The target is the bacterial ribonuclease VapC.

Target sequence: MGSTVIYLLDTNTCIQYLTGRSPAVMARFKRVRRVEIALCDVVKAELYYGANKSSRREANLALYERFFSQYVSLPFDGTAAIIYGRLRATLEAVGQPIGPYDLMIAAISLANNLILVTHNVDEFSRVEGLTIEDWEV

Starting binder sequence: RRRRNLTRRGRRERRERIEEAVENFEDQLELYLEALEATKDPKAARELIENIADLFAEFIEILRELQ

Predicted complex (target, then binder):
């Protein structure tokens, strides 16, 4: 009772917003209230990695830190770890593994009952119980 | 390069593309300006100013292509 968060963004959706490359993503950010959006520490780690590799490292770090300051960031915690372990074992047993970082993001989304926002619908649709939206469409 | 002799549907589509480009430019500029205002790192400030300059150049090119 106190959280109004609905959406968890994946890394690529954040990039589409921060670079302005997707008009659909930009439009969706205007319609959704800021308090309804969460980031997670796995996504932040991927964005920090991208910034540190980039030719404009300091600009990207400053841009991303400003962006991070506007949203709650959810951890990969014990509840997410339990979900992750179950999902990974199940997906591997049926020969449909998902990359570990993506699976951690999915586990955080499930742990918090959020809608995962991603364009990688084919991969994430393999996660049982996960609600997905694609803001690039 | 310029496009001319557009149909009525084509002129409406071009106008919509221009409006969208302006909105995206304004949104992206705001993000860069907020980061510039918040940073205390001179190198970040210089690189953000370069990003803003690139944004203006890209916006001008988009407008030229849509006219």
């Amino acid at each position: 009772m106190g959280s109004t968060v609905i959406y968890l963004l994946d890394t690529n959706t954040c990039i589409q917003y921060l670079t302005g490359r997707s008009p659909a993503v930009m439009a969706r950010f205007k319609r959704v209230r800021r308090v309804e959006i969460a980031l997670c520490d796995v996504v932040k780690a991927e964005l920090y990695y991208g910034a540190n590799k980039s030719s404009r490292r300091e600009a990207n770090l400053a841009l991303y830190e400003r962006f991070f300051s506007q949203y709650v960031s959810l951890p990969f915690d014990g509840t997410a770890a339990i979900i992750y372990g179950r999902l990974r074992a199940t997906l591997e047993a049926v020969g449909q593994p998902i990359g570990p970082y993506d699976l951690m993001i999915a586990a955080i989304s499930l742990a918090n009952n959020l809608i995962l926002v991603t364009h990688n619908v084919d991969e994430f649709s393999r996660v049982e119980g996960l609600t997905i939206e694609d803001w690039e469409v | 390069r310029r496009r001319r002799n557009l149909t009525r549907r084509g002129r409406r589509e071009r106008r919509e593309r221009i409006e969208e480009a302006v909105e995206n430019f304004e949104d992206q500029l705001e993000l860069y300006l907020e980061a510039l205002e918040a940073t205390k790192d001179p190198k970040a400030a210089r690189e953000l100013i370069e990003n803003i300059a690139d944004l203006f150049a890209e916006f001008i090119e988009i407008l030229r292509e849509l006219q």

Every structure here is modelled, and every statement about binding is a prediction drawn from the modelled interface, not a measurement.

## Round 1: The loop and second helix

Asp41Glu/Lys43Arg/Ala44Gly/Glu50Arg is predicted to impair binding severely relative to the starting design, the first baseline. Originally, binder Asp41, Lys43 and Ala44 gather around target Glu58, and binder Glu50 forms a salt bridge with target Arg56. The variant cannot be placed reliably on the target. Charge reversal beside Arg56 and a helix-loosening glycine are both plausible causes.

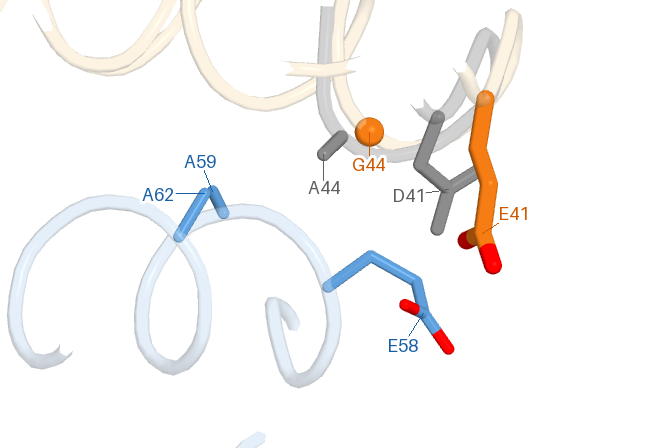
Ala44Gly and Asp41Glu near target Glu58, Ala59 and Ala62, with old side chains in gray, new ones in orange and target residues in blue. The close-ups each come from a single predicted structure, whose polar contacts are dashed; the discussion ignores those that don't recur across predictions.

## Round 2: Valine at position 47

With Glu47Val, computed binding goes down sharply. In the baseline, this second-helix glutamate rests against target Arg56, Glu58 and Ala59 and hydrogen-bonds to the backbone of the latter two. No dependable complex emerges with valine. Its side chain cannot accept hydrogen bonds and is less suited to a helix, either of which could explain the loss.

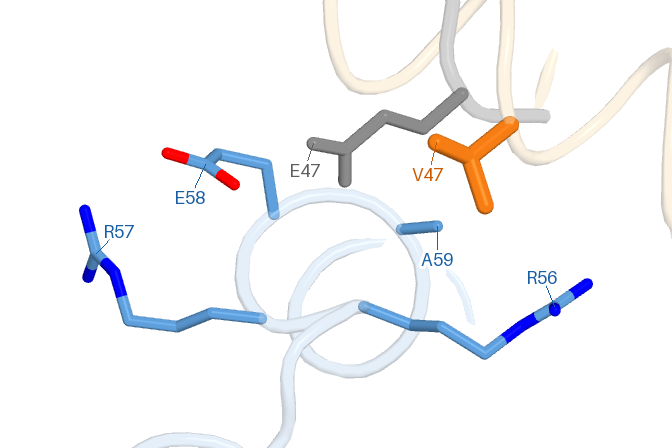
Glu47Val beside target Arg56, Arg57, Glu58 and Ala59.

## Round 3: Positions 23, 31, 35 and 51

Glu23Asp/Leu31Lys/Ala35Glu/Asn51Phe is expected to reduce affinity greatly. Baseline Leu31 and Ala35, on the first helix, touch target Tyr17 and Leu63, while Glu23 pairs with target Lys30 and Asn51 hydrogen-bonds to target Arg56. The variant's placement is uncertain. Putting charges into nonpolar contacts is probably costly, although no replacement is tested separately.

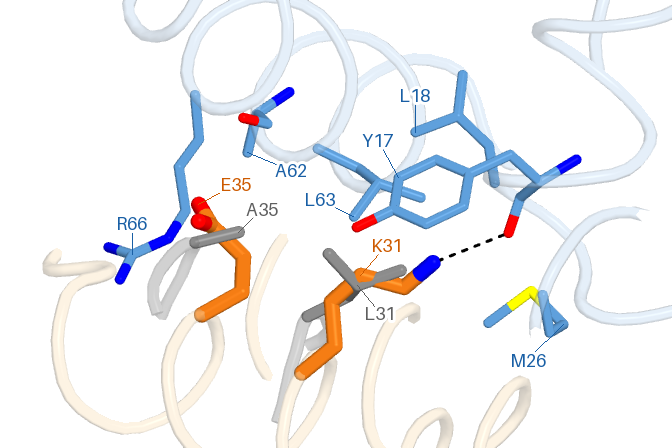
Ala35Glu and Leu31Lys with target Tyr17, Leu18, Met26, Ala62, Leu63 and Arg66.

## Round 4: Tyrosine and leucine for glutamates

The modelled interaction gets much weaker with Glu34Tyr/Glu47Leu. The replacements remove the carboxylates that bridge to target Arg66 and engage the backbone of target Glu58 and Ala59, and no convincing arrangement results. Leucine suits a helix well, so the loss of polarity at position 47 is a likelier common thread with round 2, though Tyr34 may also contribute.

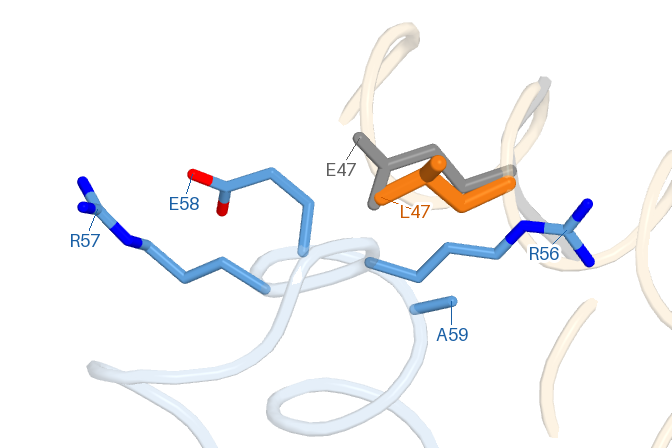
Glu47Leu, laid onto the earlier design's pose, beside target Arg56, Arg57, Glu58 and Ala59.

## Round 5: Positions 20, 34, 35 and 51

For Glu20Asp/Glu34His/Ala35Ser/Asn51His, computed binding goes down steeply. Binder Glu20 only grazes target Pro23, but Glu34, Ala35 and Asn51 engage target Arg66, Leu63 and Arg56, respectively. A mostly neutral histidine would be a poor salt-bridge partner for Arg66. Without a trustworthy model of the new complex, however, the cause remains open.

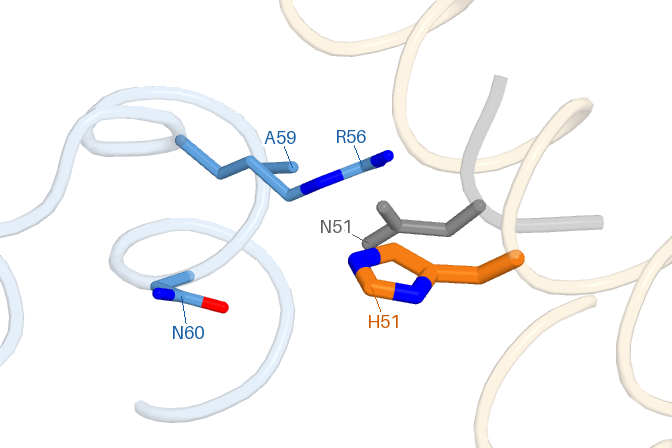
Asn51His near target Arg56, Ala59 and Asn60.

## Round 6: Acids at positions 34 and 44

Glu34Asp/Ala44Glu is predicted to impair binding heavily. One replacement shortens the binder's partner for target Arg66, and the other puts a negative charge where alanine touches target Glu58. The variant finds no well-defined position on the target. Repulsion or crowding at position 44 may add to the cost of a shorter reach at 34.

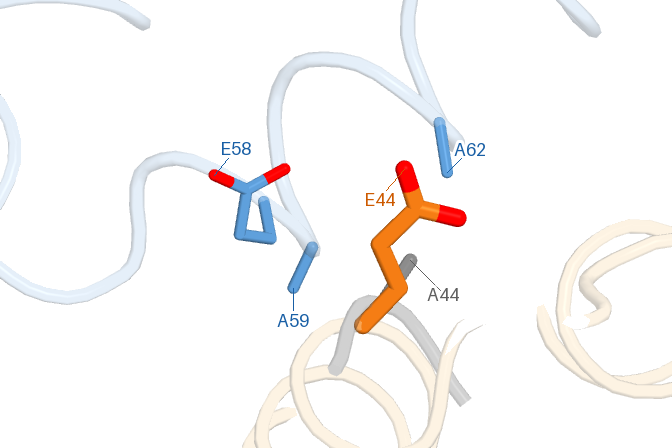
Ala44Glu near target Glu58, Ala59 and Ala62.

## Round 7: Methionine at position 51

Asn51Met is expected to enhance affinity, and the variant becomes the baseline. On the second helix, methionine gives up asparagine's hydrogen bond to target Arg56 but still lies against that residue. Its flexible, nonpolar chain may suit the hydrocarbon stem of arginine.

Elsewhere, binder Asn24 gains contact with target Pro23, and Lys43 forms a salt bridge with target Glu58. Binder Glu47 stops packing against that glutamate, with their like charges now close. The benefit may therefore reflect a wider adjustment.

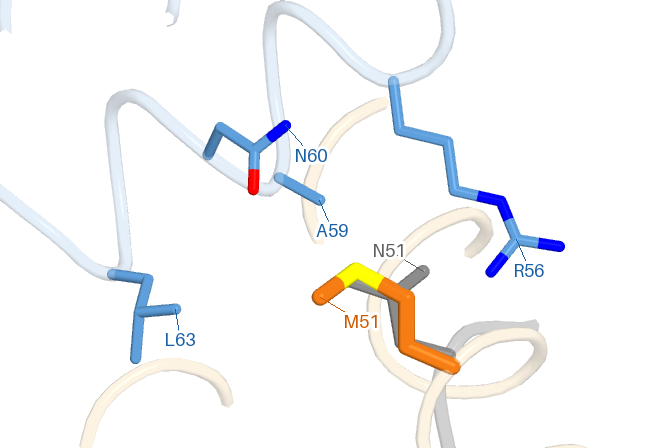
Asn51Met among target Arg56, Ala59, Asn60 and Leu63.

## Round 8: Positions 34 and 54

With Glu34Asp/Asp54Trp, the modelled interaction gets weaker. Binder Asp34 keeps the salt bridge to target Arg66, but Trp54 merely brushes target Arg56, which the aspartate held by charge. Binder Leu31 gains contact with target Leu63 as Asn24 leaves target Pro23. The missing salt bridge is a reasonable suspect, but the shorter acid at 34 may matter too.

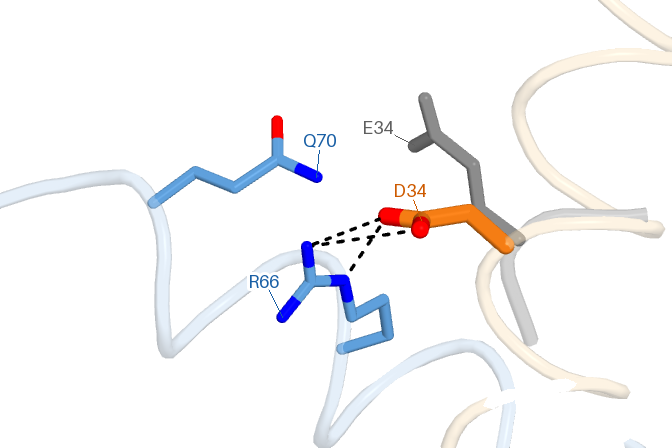
Glu34Asp beside target Arg66 and Gln70.

## Round 9: Positions 23 and 34

Glu23Trp/Glu34Asp is expected to reduce affinity. Both first-helix positions keep their neighbours, Trp23 against target Lys30 and Asp34 against target Arg66, yet neither retains its salt bridge. Contact alone apparently does not make up for charge pairing here, though the share of each replacement is unknown.

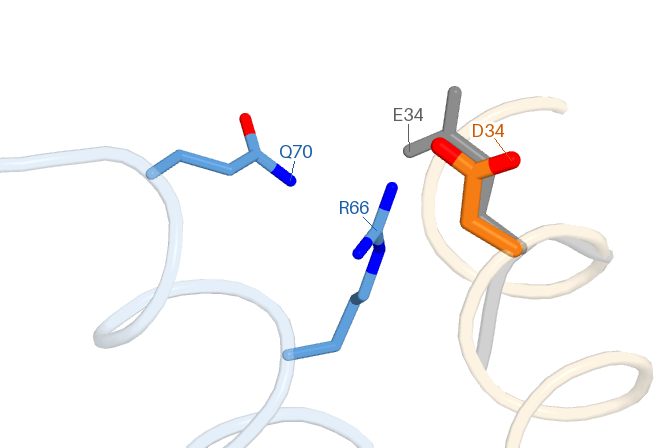
Glu34Asp with target Arg66 and Gln70.

## Round 10: Leucines at positions 27 and 51

Computed binding goes down with Asp27Leu/Met51Leu. Binder Leu27 touches target Met26 and Lys30 but cannot reproduce aspartate's salt bridge to the lysine. Leu51 keeps contact with target Arg56 and adds Ala59. Around target Glu58, both the salt bridge from binder Lys43 and the close like charge of Glu47 disappear. The lost ion pairs may outweigh the added packing.

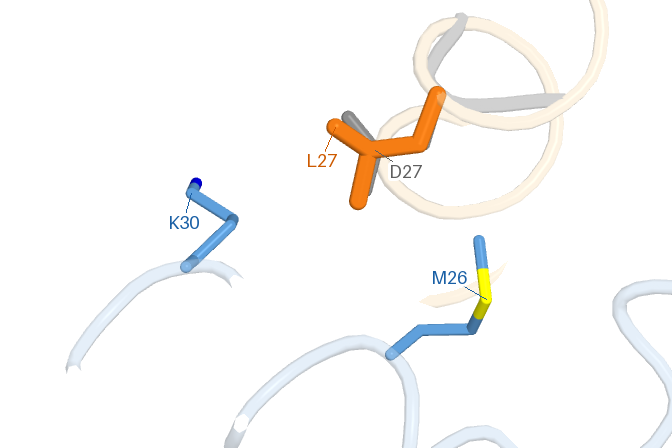
Asp27Leu beside target Met26 and Lys30.

## Round 11: Positions 28 and 38

Gln28Leu/Ala38Glu is predicted to improve binding greatly, and both first-helix replacements enter the baseline. Binder Gln28 touches target Thr19 and hydrogen-bonds to the backbone of Leu18 and Gly20, whereas leucine settles against target Tyr17 and Leu18. Glu38 forms a salt bridge with target Arg66, where alanine has no lasting contact.

Binder Leu31 now also meets target Leu63, Arg66 and Phe67. In exchange, binder Glu20 and Asn24 leave target Pro23, and Glu23 loses its bridge to target Lys30. A fuller hydrophobic cluster with an ion pair at its edge could explain the gain, but neither replacement can be credited alone.

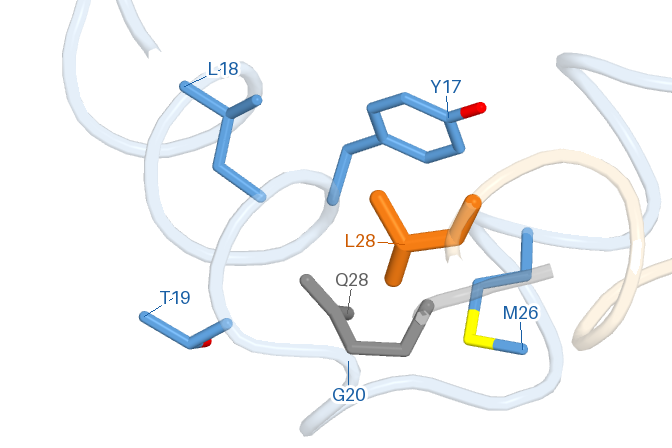
Gln28Leu among target Tyr17, Leu18, Thr19, Gly20 and Met26.

## Round 12: Aspartate at position 34

When Glu34Asp is made alone, the modelled interaction gets weaker. Aspartate still touches target Arg66 and pairs with its charge, so the local contacts do not explain the result. Farther away, binder Leu28, Leu31 and Met51 lose target Tyr17, Phe67 and Ala59, respectively, while Asn24, Ala35 and Lys43 gain target Lys30, Leu63 and Glu58. Perhaps the shorter acid holds its bridge by shifting the binder away from better packing.

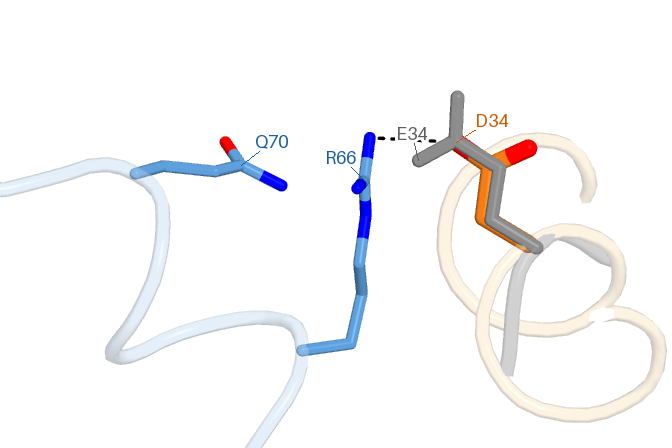
Glu34Asp next to target Arg66 and Gln70.

## Round 13: Serine in the loop

Asp41Ser leaves computed binding about the same and is not carried forward. In the loop between the binder's helices, aspartate hardly reaches target Glu58, while serine hydrogen-bonds to it. Such a bond may gain little over the bonds that both groups could make with water.

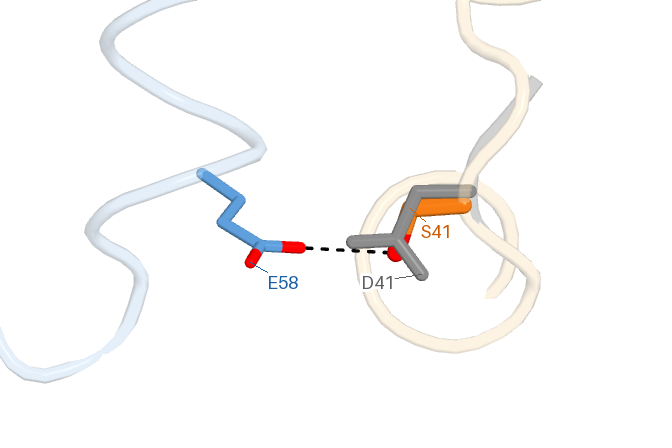
Asp41Ser beside target Glu58.

## Round 14: Positions 20, 27, 28 and 48

Glu20Asn/Asp27Ile/Leu28Ile/Leu48Phe is expected to reduce affinity by a wide margin. Binder position 20 stays peripheral. Ile27 lies against target Met26 and Lys30 without the former salt bridge, and Ile28 keeps target Tyr17 but trades Leu18 for Met26. Phe48 extends leucine's contact with target Ala59 to Ala62 and Leu63. As in round 10, losing the charge at 27 may hurt, and the branching at 28 or bulk at 48 could also disturb the fit.

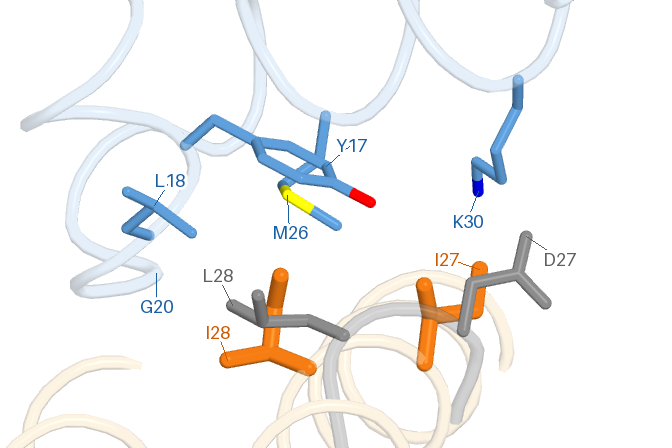
Leu28Ile and Asp27Ile with target Tyr17, Leu18, Gly20, Met26 and Lys30.

## Round 15: Charged residues on both helices

With Asn24Asp/Glu47Asp/Asp54Glu/Glu61Arg, computed binding goes up, and all four replacements join the baseline. Binder Asp24 adds target Ala27 to its contact with Met26. Asp47 still touches target Arg56, and Glu54 preserves the salt bridge to it. Arg61 hydrogen-bonds to the backbone of target Arg21, from a position previously without a stable partner.

Binder Lys43 also gains a hydrogen bond to the backbone of target Ser55, while Met51 loses target Ala59. The new backbone bonds may help, but the individual effects cannot be separated.

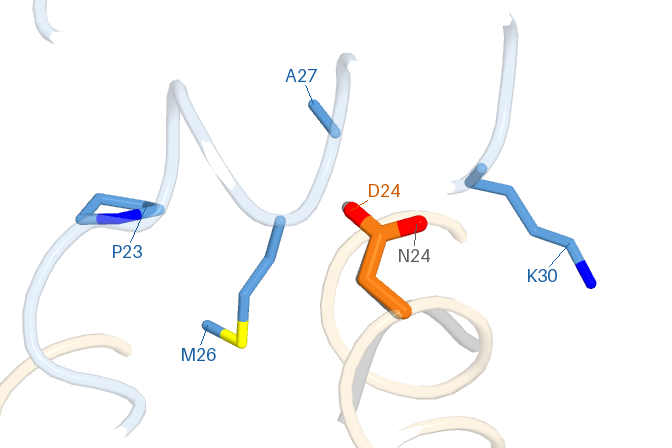
Asn24Asp near target Pro23, Met26, Ala27 and Lys30.

## Round 16: Positions 28 and 43

The modelled interaction is essentially unchanged by Leu28Val/Lys43Ile, so the baseline stays. Binder Val28 keeps target Tyr17 and Leu18 and adds Met26. Ile43 loses the bond to target Ser55 and finds no regular partner, and binder Leu31 parts from target Leu63. Either both replacements are tolerated or their effects cancel.

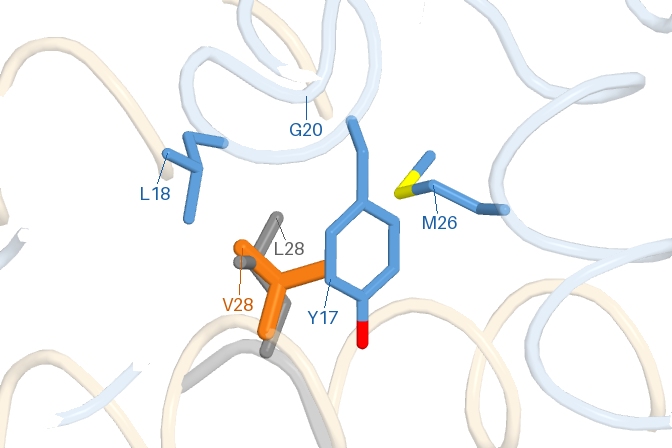
Leu28Val among target Tyr17, Leu18, Gly20 and Met26.

## What the predictions favor

The best design is that of round 15, which carries Asn24Asp/Gln28Leu/Ala38Glu/Glu47Asp/Asn51Met/Asp54Glu/Glu61Arg and is predicted to bind far better than the starting design.

Final binder sequence: RRRRNLTRRGRRERRERIEEAVEDFEDLLELYLEALEETKDPKAARDLIEMIAELFAEFIRILRELQ

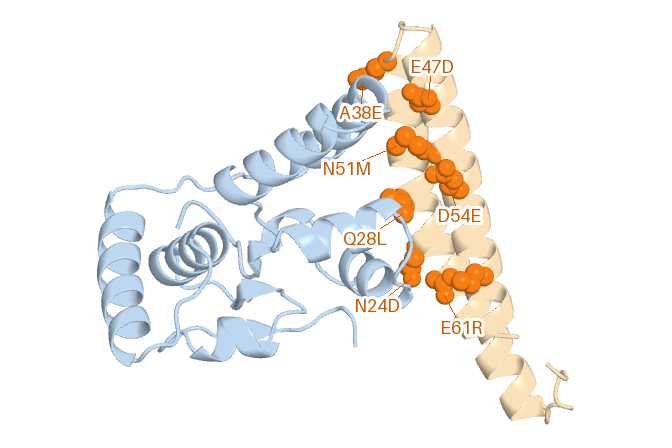
The whole final complex, with the target in pale blue, the binder in pale orange and side chains that differ from the start as orange spheres.

On the first helix, the predictions favor a nonpolar centre flanked by acids. Binder Leu28 covers target Tyr17 and Leu18, Leu31 meets target Leu63 and Phe67, and Tyr32 and Ala35 extend the patch. On one side, binder Asp27 pairs with target Lys30. On the other, Glu34 lies against target Arg66 while Glu38 supplies the salt bridge.

The second helix is organized around target Arg56. The favored arrangement has methionine at binder position 51, an acid at 47, and salt bridges from acids at 50 and 54. Binder Arg61 extends the interface to the target's backbone at Arg21, while positions 41 and 43 appear more forgiving.

The clearest replacements to avoid, each tested alone, are valine at 47 and aspartate at 34. Combined replacements also argue, less directly, against charges at 31 and 35, glycine or glutamate at 44, arginine at 50, and hydrophobic residues in place of the acids at 27 and 54.